The binder covered a patch on a GNAT-family acetyltransferase from Bacillota: the exposed edge of the target's first strand and the neighbouring helix. The binder, a minibinder of 87 residues, laid its own first strand along that edge, backbone to backbone.

Target sequence: MGTVSLLKIDESTFELAKLAVTEKYQGLKIGRQLMEKCLAVAKEQQVKKIILYTNHRLNAALILYRKFGFQEIPMKQNKYLEADIQMELSF

Starting binder: DNNVSYMYHIFAVDEDTTIEEVIEALREAYREAVRSKAKYVVFEVSDGNFSIRVFENVDDVDEDTPLSPELEEKFRRALRRLFERLR

This is the structural model for those sequences.
């Protein structure tokens, strides 16, 4: 099972949070399904971008985010103590 | 400070996922939604081809309120239908 949350933080932006896939099924299929659903919801709600905060040690998640076109952006404020990377996907 | 009006909690399931596993995850997601002071929360469970989606107004719900038995049973009925399609 995999899980993800989307938070509508303003009229044009979702924050993608708490992406988790069980270690037994770290295959790309569940991760891709979650990301595809996130994009579908973003289109449904007419948001213009998705942001996320992650950590350089979360290699599987970083590979997935980059595969879907997320790019690193400068983190101007440290919203979460354990996050050292901020990424964005714009539509 | 972030007034989150909507939260989406999305679950991807496969043939090895159990209904109890999903219900436990839904309990945690509901707790998170009420503690976040969200107004609306959407729970979506998908196998890649078919989805169930439940919309809930959580405005003014106390942050310690657990998933109600009525809402849990609603989820269980929908999950049984979804999992029958998987098998």
């Amino acid at each position: 099972m995999g899980t993800v949350s989307l938070l509508k933080i303003d009229e044009s932006t979702f924050e993608l949070a708490k992406l988790a896939v069980t270690e037994k099924y770290q295959g790309l299929k569940i991760g891709r399904q979650l990301m595809e659903k996130c994009l579908a919801v973003a289109k449904e709600q007419q948001v213009k971008k998705i942001i996320l905060y992650t950590n350089h040690r979360l290699n599987a998640a970083l590979i997935l985010y980059r595969k879907f076109g997320f790019q690193e952006i400068p983190m101007k404020q440290n919203k979460y103590l354990e996050a050292d990377i901020q990424m964005e996907l714009s539509f | 400070d972030n007034n989150v009006s909507y939260m989406y909690h999305i679950f991807a399931v496969d043939e090895d996922t159990t209904i109890e596993e999903v219900i436990e995850a839904l309990r945690e997601a509901y707790r998170e939604a009420v503690r976040s002071k969200a107004k609306y929360v959407v729970f979506e469970v998908s196998d890649g081809n078919f989805s169930i989606r439940v919309f809930e107004n959580v405005d003014d719900v106390d942050e310690d309120t657990p998933l109600s038995p009525e809402l849990e049973e609603k989820f269980r009925r929908a999950l049984r239908r979804l999992f029958e399609r998987l098998r």

The structures and binding effects described here were all predicted by computer, without experimental measurement. Each trial mutated the working design, the best binder up to that point. Mutated residues always belong to the binder, and their contact partners to the target.

## Trial 1: positions 59 and 84

Glutamate went in place of Asp59 and arginine in place of Glu84, neither of which had steady contact with the target. Predicted affinity stayed about the same. The new side chains also lay off the interface, and neither was kept.

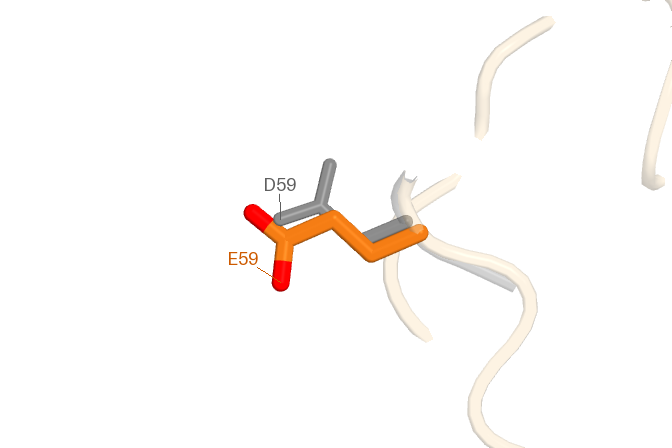
Glutamate in place of Asp59, with no target residue near enough to draw; close-ups show old side chains gray, new ones orange and target residues blue. Throughout, dashed lines are the polar contacts of just the one model drawn; the text goes by what most predictions agree on, which may be fewer bonds.

## Trial 2: positions 8 and 12

Phenylalanine replaced Tyr8, which touched the target's Phe14 and Val41 and hydrogen-bonded to Gln45. Arginine replaced Ala12, which rested on Leu34. The variant was modelled to bind about as well and was set aside. Phe8 lost the hydrogen bond but still touched Val41 and Gln45, while Arg12 hydrogen-bonded to Gln33. Gains and losses may have cancelled.

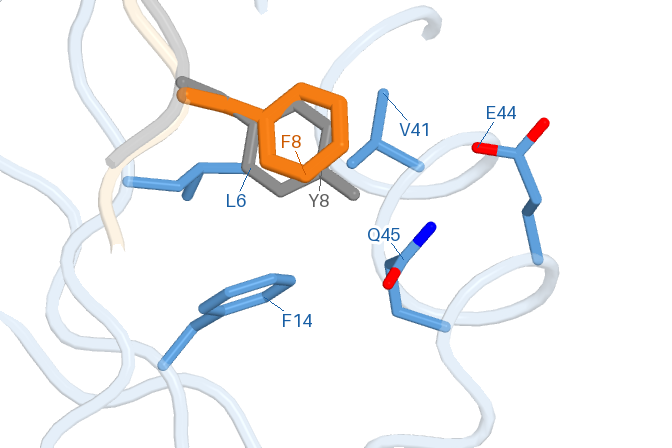
Phenylalanine in place of Tyr8, with the target's Leu6, Phe14, Val41 and Gln45.

## Trial 3: positions 9 and 16

Tyrosine took the place of His9, hydrogen-bonded to the target's Ser5, and methionine that of Asp16, which grazed Tyr25. Introducing them left predicted affinity about level, and neither was retained. Tyr9 traded the hydrogen bond for packing against Ser5, apparently an even exchange.

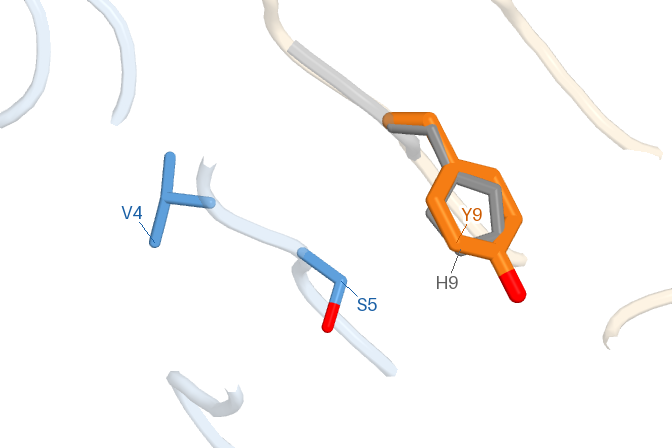
Tyrosine in place of His9, beside the target's Val4 and Ser5.

## Trial 4: positions 4 and 11

Isoleucine replaced Val4, which had no steady contact, and glutamine replaced Phe11, which lay against the target's Thr3. Predicted affinity went down, so both were dropped. Gln11 hydrogen-bonded to Thr3 and touched Met1, perhaps a poor substitute for the ring's broad nonpolar surface.

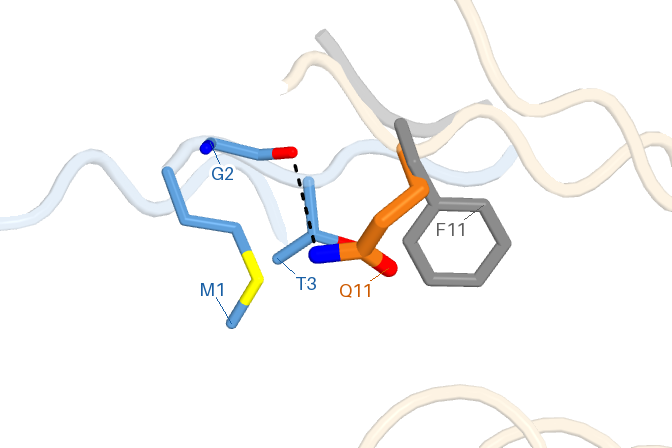
Glutamine in place of Phe11, near the target's Met1, Gly2 and Thr3.

## Trial 5: positions 10 and 14

Leucine went in place of Ile10, which touched the target's Val4 and Lys37, and threonine in place of Asp14, which brushed Tyr25 and Ile30. The variant was predicted to bind better and became the working design. Leu10 additionally reached Cys38, while Thr14 hydrogen-bonded to Glu23 and rested on Ile30. Leucine may fit better between strand and helix, and threonine removed a negative charge near Glu23; either could have helped.

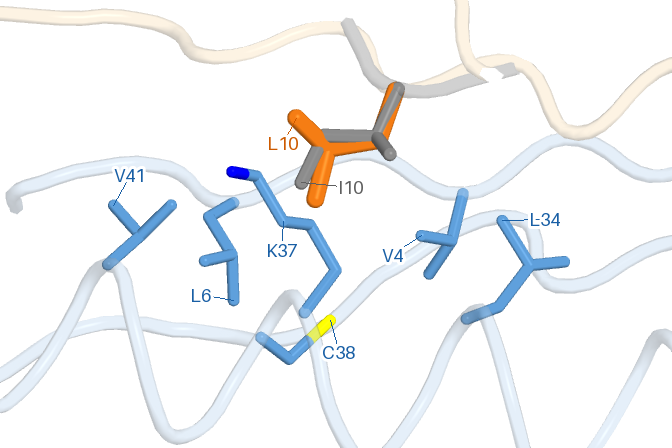
Leucine in place of Ile10, among the target's Val4, Leu6, Leu34, Lys37, Cys38 and Val41.

## Trial 6: positions 4, 8 and 21

Phenylalanine replaced Val4, serine replaced Tyr8 and glutamine replaced Glu21. The old residues touched the target's Leu7, Val41 and, faintly, Met1, respectively. These mutations lowered predicted affinity and were discarded. Phe4 lay against Ile9, but Ser8 kept only the backbone hydrogen bond to Leu6, probably being too short to reach the helix.

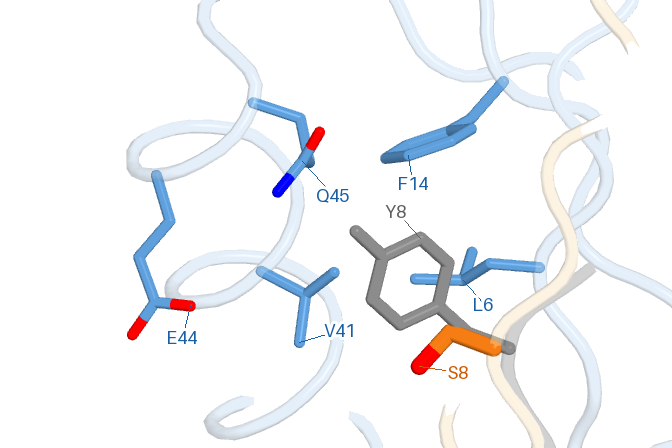
Serine in place of Tyr8, with the target's Leu6, Phe14, Val41 and Gln45.

## Trial 7: positions 6, 46 and 50

Glutamate replaced Tyr6, which paired with and leaned on the target's Lys8. Phenylalanine replaced Ser46 and arginine replaced Phe50, both previously without steady contacts. Predicted affinity went up, and all three entered the working design. Glu6 preserved the Lys8 contacts, Arg50 made none, and Phe46 lay across Gln33, Leu34 and Lys37. Covering more of the helix is a plausible explanation, although the ring was not tested alone.

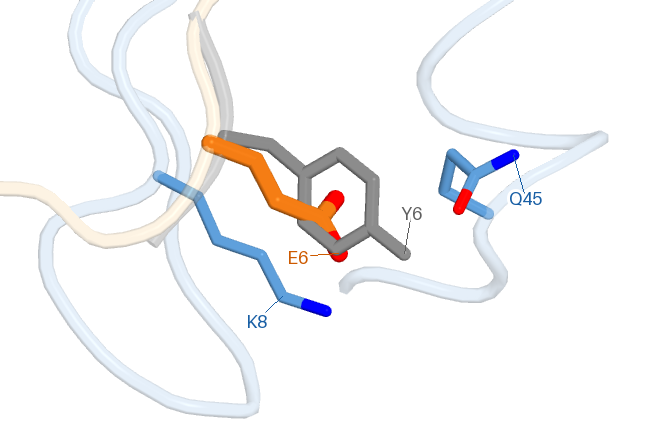
Glutamate in place of Tyr6, near the target's Lys8 and Gln45.

## Trial 8: positions 12 and 16

Glycine went in place of Ala12, which touched the target's Leu34, and alanine in place of Asp16, which had no steady partner. Modelled binding was much the same, and the working design stood. Gly12 lost Leu34 but kept its backbone hydrogen bond to Gly2, suggesting that the methyl group mattered little.

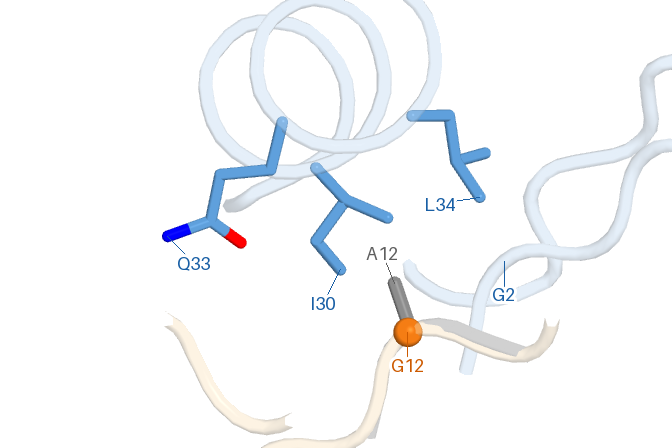
Glycine in place of Ala12, with the target's Gly2, Ile30, Gln33 and Leu34.

## Trial 9: positions 4, 44 and 47

Alanine replaced Val4, which touched the target's Leu7; aspartate replaced Glu44, salt-bridged to Lys37; and glutamate replaced Asp47, which had no steady contact. Introducing them kept predicted affinity about level, and none was adopted. Ala4 lost Leu7, but Asp44 maintained the salt bridge, so charge may matter more than length there.

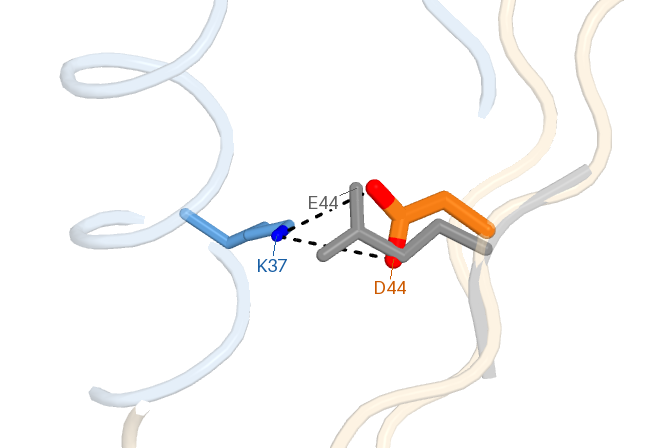
Aspartate in place of Glu44, beside the target's Lys37.

## Trial 10: positions 7 and 44

Leucine replaced Met7, which rested on the target's Leu7, and glutamine replaced Glu44, the partner of Lys37. Predicted affinity fell, and both were dropped. The new leucine preserved methionine's contact, whereas Gln44 only grazed Lys37 and Val41. The lost salt bridge was the likelier cause.

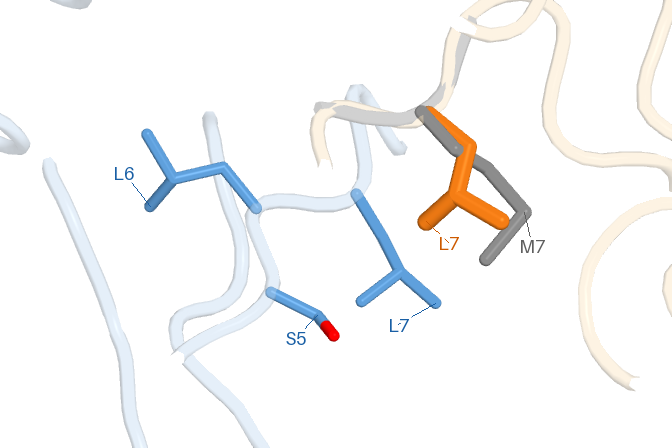
Leucine in place of Met7, along the target's Ser5, Leu6 and Leu7.

## Trial 11: positions 5 and 46

Tryptophan went in place of Ser5, which brushed the target's Lys8, and tyrosine in place of Phe46, which covered Gln33, Leu34 and Lys37. The variant was expected to bind worse and was not kept. Trp5 gained no contact, and Tyr46 lost Leu34. The polar hydroxyl may have shifted the ring, though the bulky tryptophan could also have contributed.

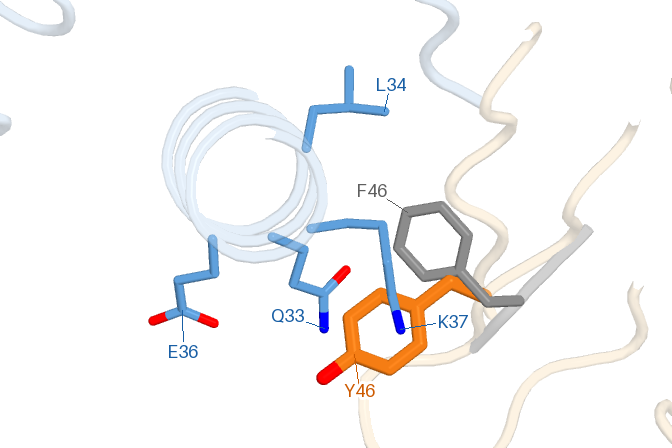
Tyrosine in place of Phe46, with the target's Gln33, Leu34, Glu36 and Lys37.

## Trial 12: positions 8 and 53

Glycine replaced Tyr8, which touched the target's Phe14, Val41 and Gln45, and lysine replaced Arg53, salt-bridged to the target's Glu44. The pair lowered predicted affinity sharply and was discarded. Lys53 kept the salt bridge, but Gly8 retained only its backbone bond. Removing the ring probably left a gap, and glycine also tends to destabilize strands.

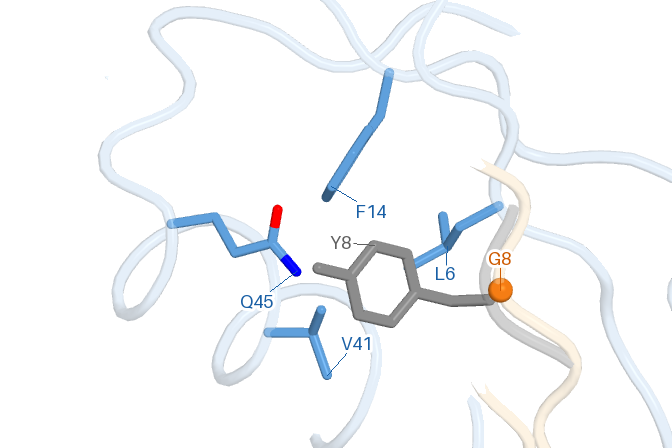
Glycine in place of Tyr8, with the target's Leu6, Phe14, Val41 and Gln45.

## Trial 13: positions 17 and 32

Aspartate replaced both Thr17, which touched the target's Met1, and Glu32, salt-bridged to Lys18. Predicted affinity rose, and this became the working design. Asp32 kept the bridge, while Asp17 added a hydrogen bond to the backbone of Met1. Securing the target's chain end may have outweighed placing Asp17 near the like-charged Glu23.

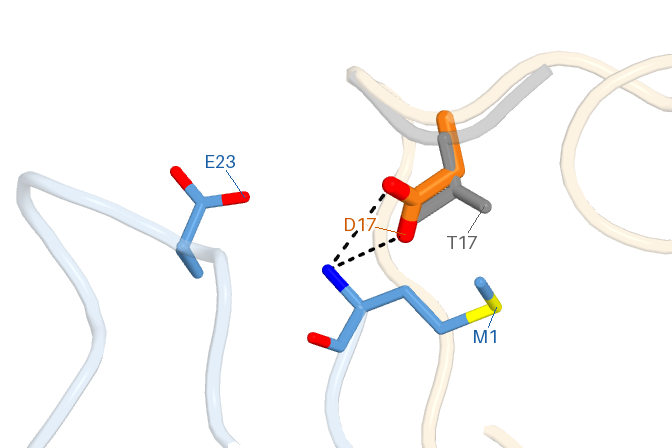
Aspartate in place of Thr17, near the target's Met1 and Glu23.

## Trial 14: positions 10 and 12

Glutamine replaced Leu10, which nestled among the target's Val4, Leu6, Lys37 and Cys38. Methionine replaced Ala12, which touched Ile30 and Leu34. Modelled binding was weaker, and neither was retained. Met12 added Gln33, but Gln10 lost Leu6 and Cys38. A polar amide probably suited this largely nonpolar pocket poorly.

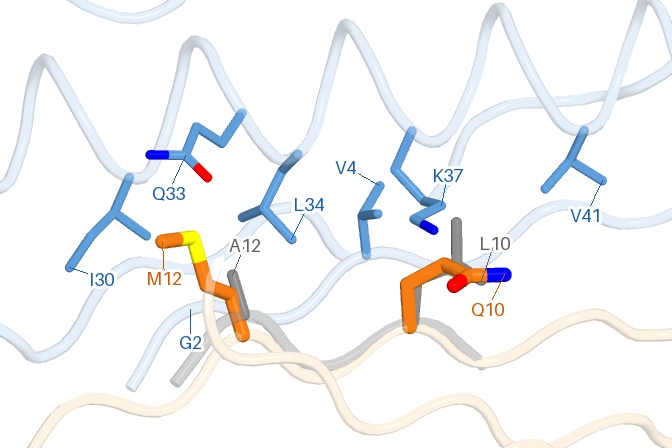
Glutamine in place of Leu10 and methionine in place of Ala12, with the target's Val4, Ile30, Gln33, Leu34 and Lys37.

## Trial 15: positions 7 and 10

Aspartate went in place of Met7, which lay on the target's Leu7, and arginine in place of the pocket-filling Leu10. Introducing them cut predicted affinity steeply, and both were dropped. The complex could not be modelled with confidence, leaving the new contacts unknown. Charges at two nonpolar contacts may have disrupted the strand pairing.

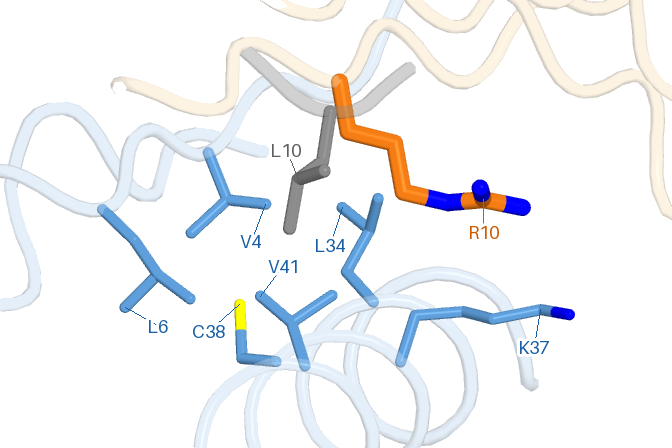
Arginine in place of Leu10, with the target's Val4, Leu6, Leu34, Lys37, Cys38 and Val41.

## Trial 16: positions 19, 32 and 68

Valine replaced Ile19 and proline replaced Ser68, both away from the interface, while glutamate returned in place of Asp32, the partner of the target's Lys18. Predicted affinity stayed about the same, and the working design stood. Glu32 also formed the salt bridge, hinting that the earlier gain owed more to Asp17.

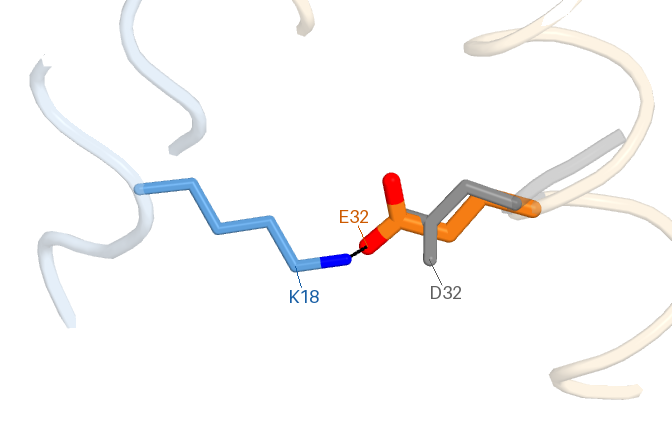
Glutamate in place of Asp32, beside the target's Lys18.

## Trial 17: positions 10 and 44

Glutamine again replaced Leu10 in its pocket, and isoleucine replaced Glu44, salt-bridged to the target's Lys37. The variant was predicted to bind worse and was discarded. Gln10 lost Leu6, and Ile44 merely brushed Val41. Poorer packing and the missing charge could both have contributed.

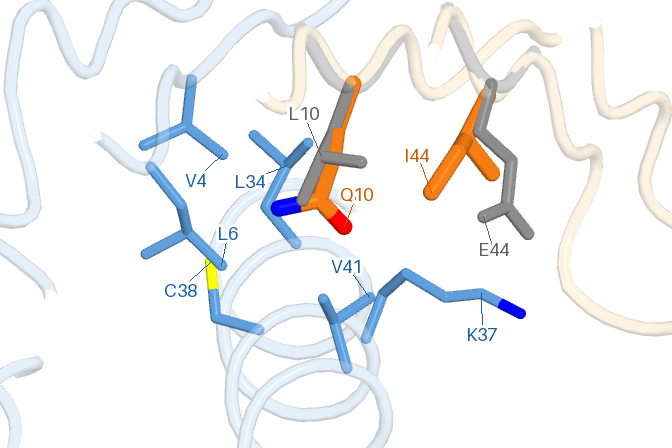
Glutamine in place of Leu10 and isoleucine in place of Glu44, with the target's Val4, Leu6, Lys37, Cys38 and Val41.

## What the target wants from a binder

The best design came from trial 13 and carried the mutations of trials 5, 7 and 13. It was predicted to bind far better than the start, with a confidently modelled interface.

Final binder: DNNVSEMYHLFAVTEDDTIEEVIEALREAYRDAVRSKAKYVVFEVFDGNRSIRVFENVDDVDEDTPLSPELEEKFRRALRRLFERLR

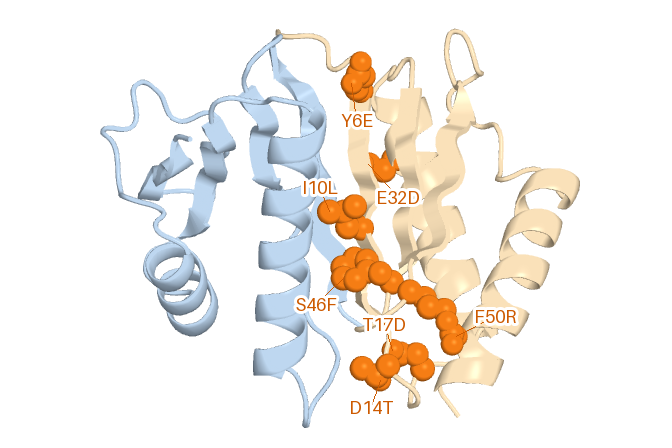
The whole final complex, target pale blue and binder pale orange, with side chains that differ from the start as orange spheres.

The predictions favor a strand whose positions 6, 8, 10 and 12 pair with the backbone of the target's Lys8, Leu6, Val4 and Gly2. Since mutations came in groups, individual side-chain preferences remain inferences. The clearest are an aromatic ring at binder position 8, leucine at 10 and an acid at 44 facing the target's Lys37. Phenylalanine at 46 to cover the helix, threonine at 14 and aspartate at 17 also accompanied predicted gains. Either acid served at 32, opposite the target's Lys18, and position 12 appeared tolerant.

The predictions argue against small residues at binder position 8, polar or charged ones at 10 and uncharged ones at 44. More tentatively, they disfavor aspartate at 7, glutamine at 11 and tyrosine at 46.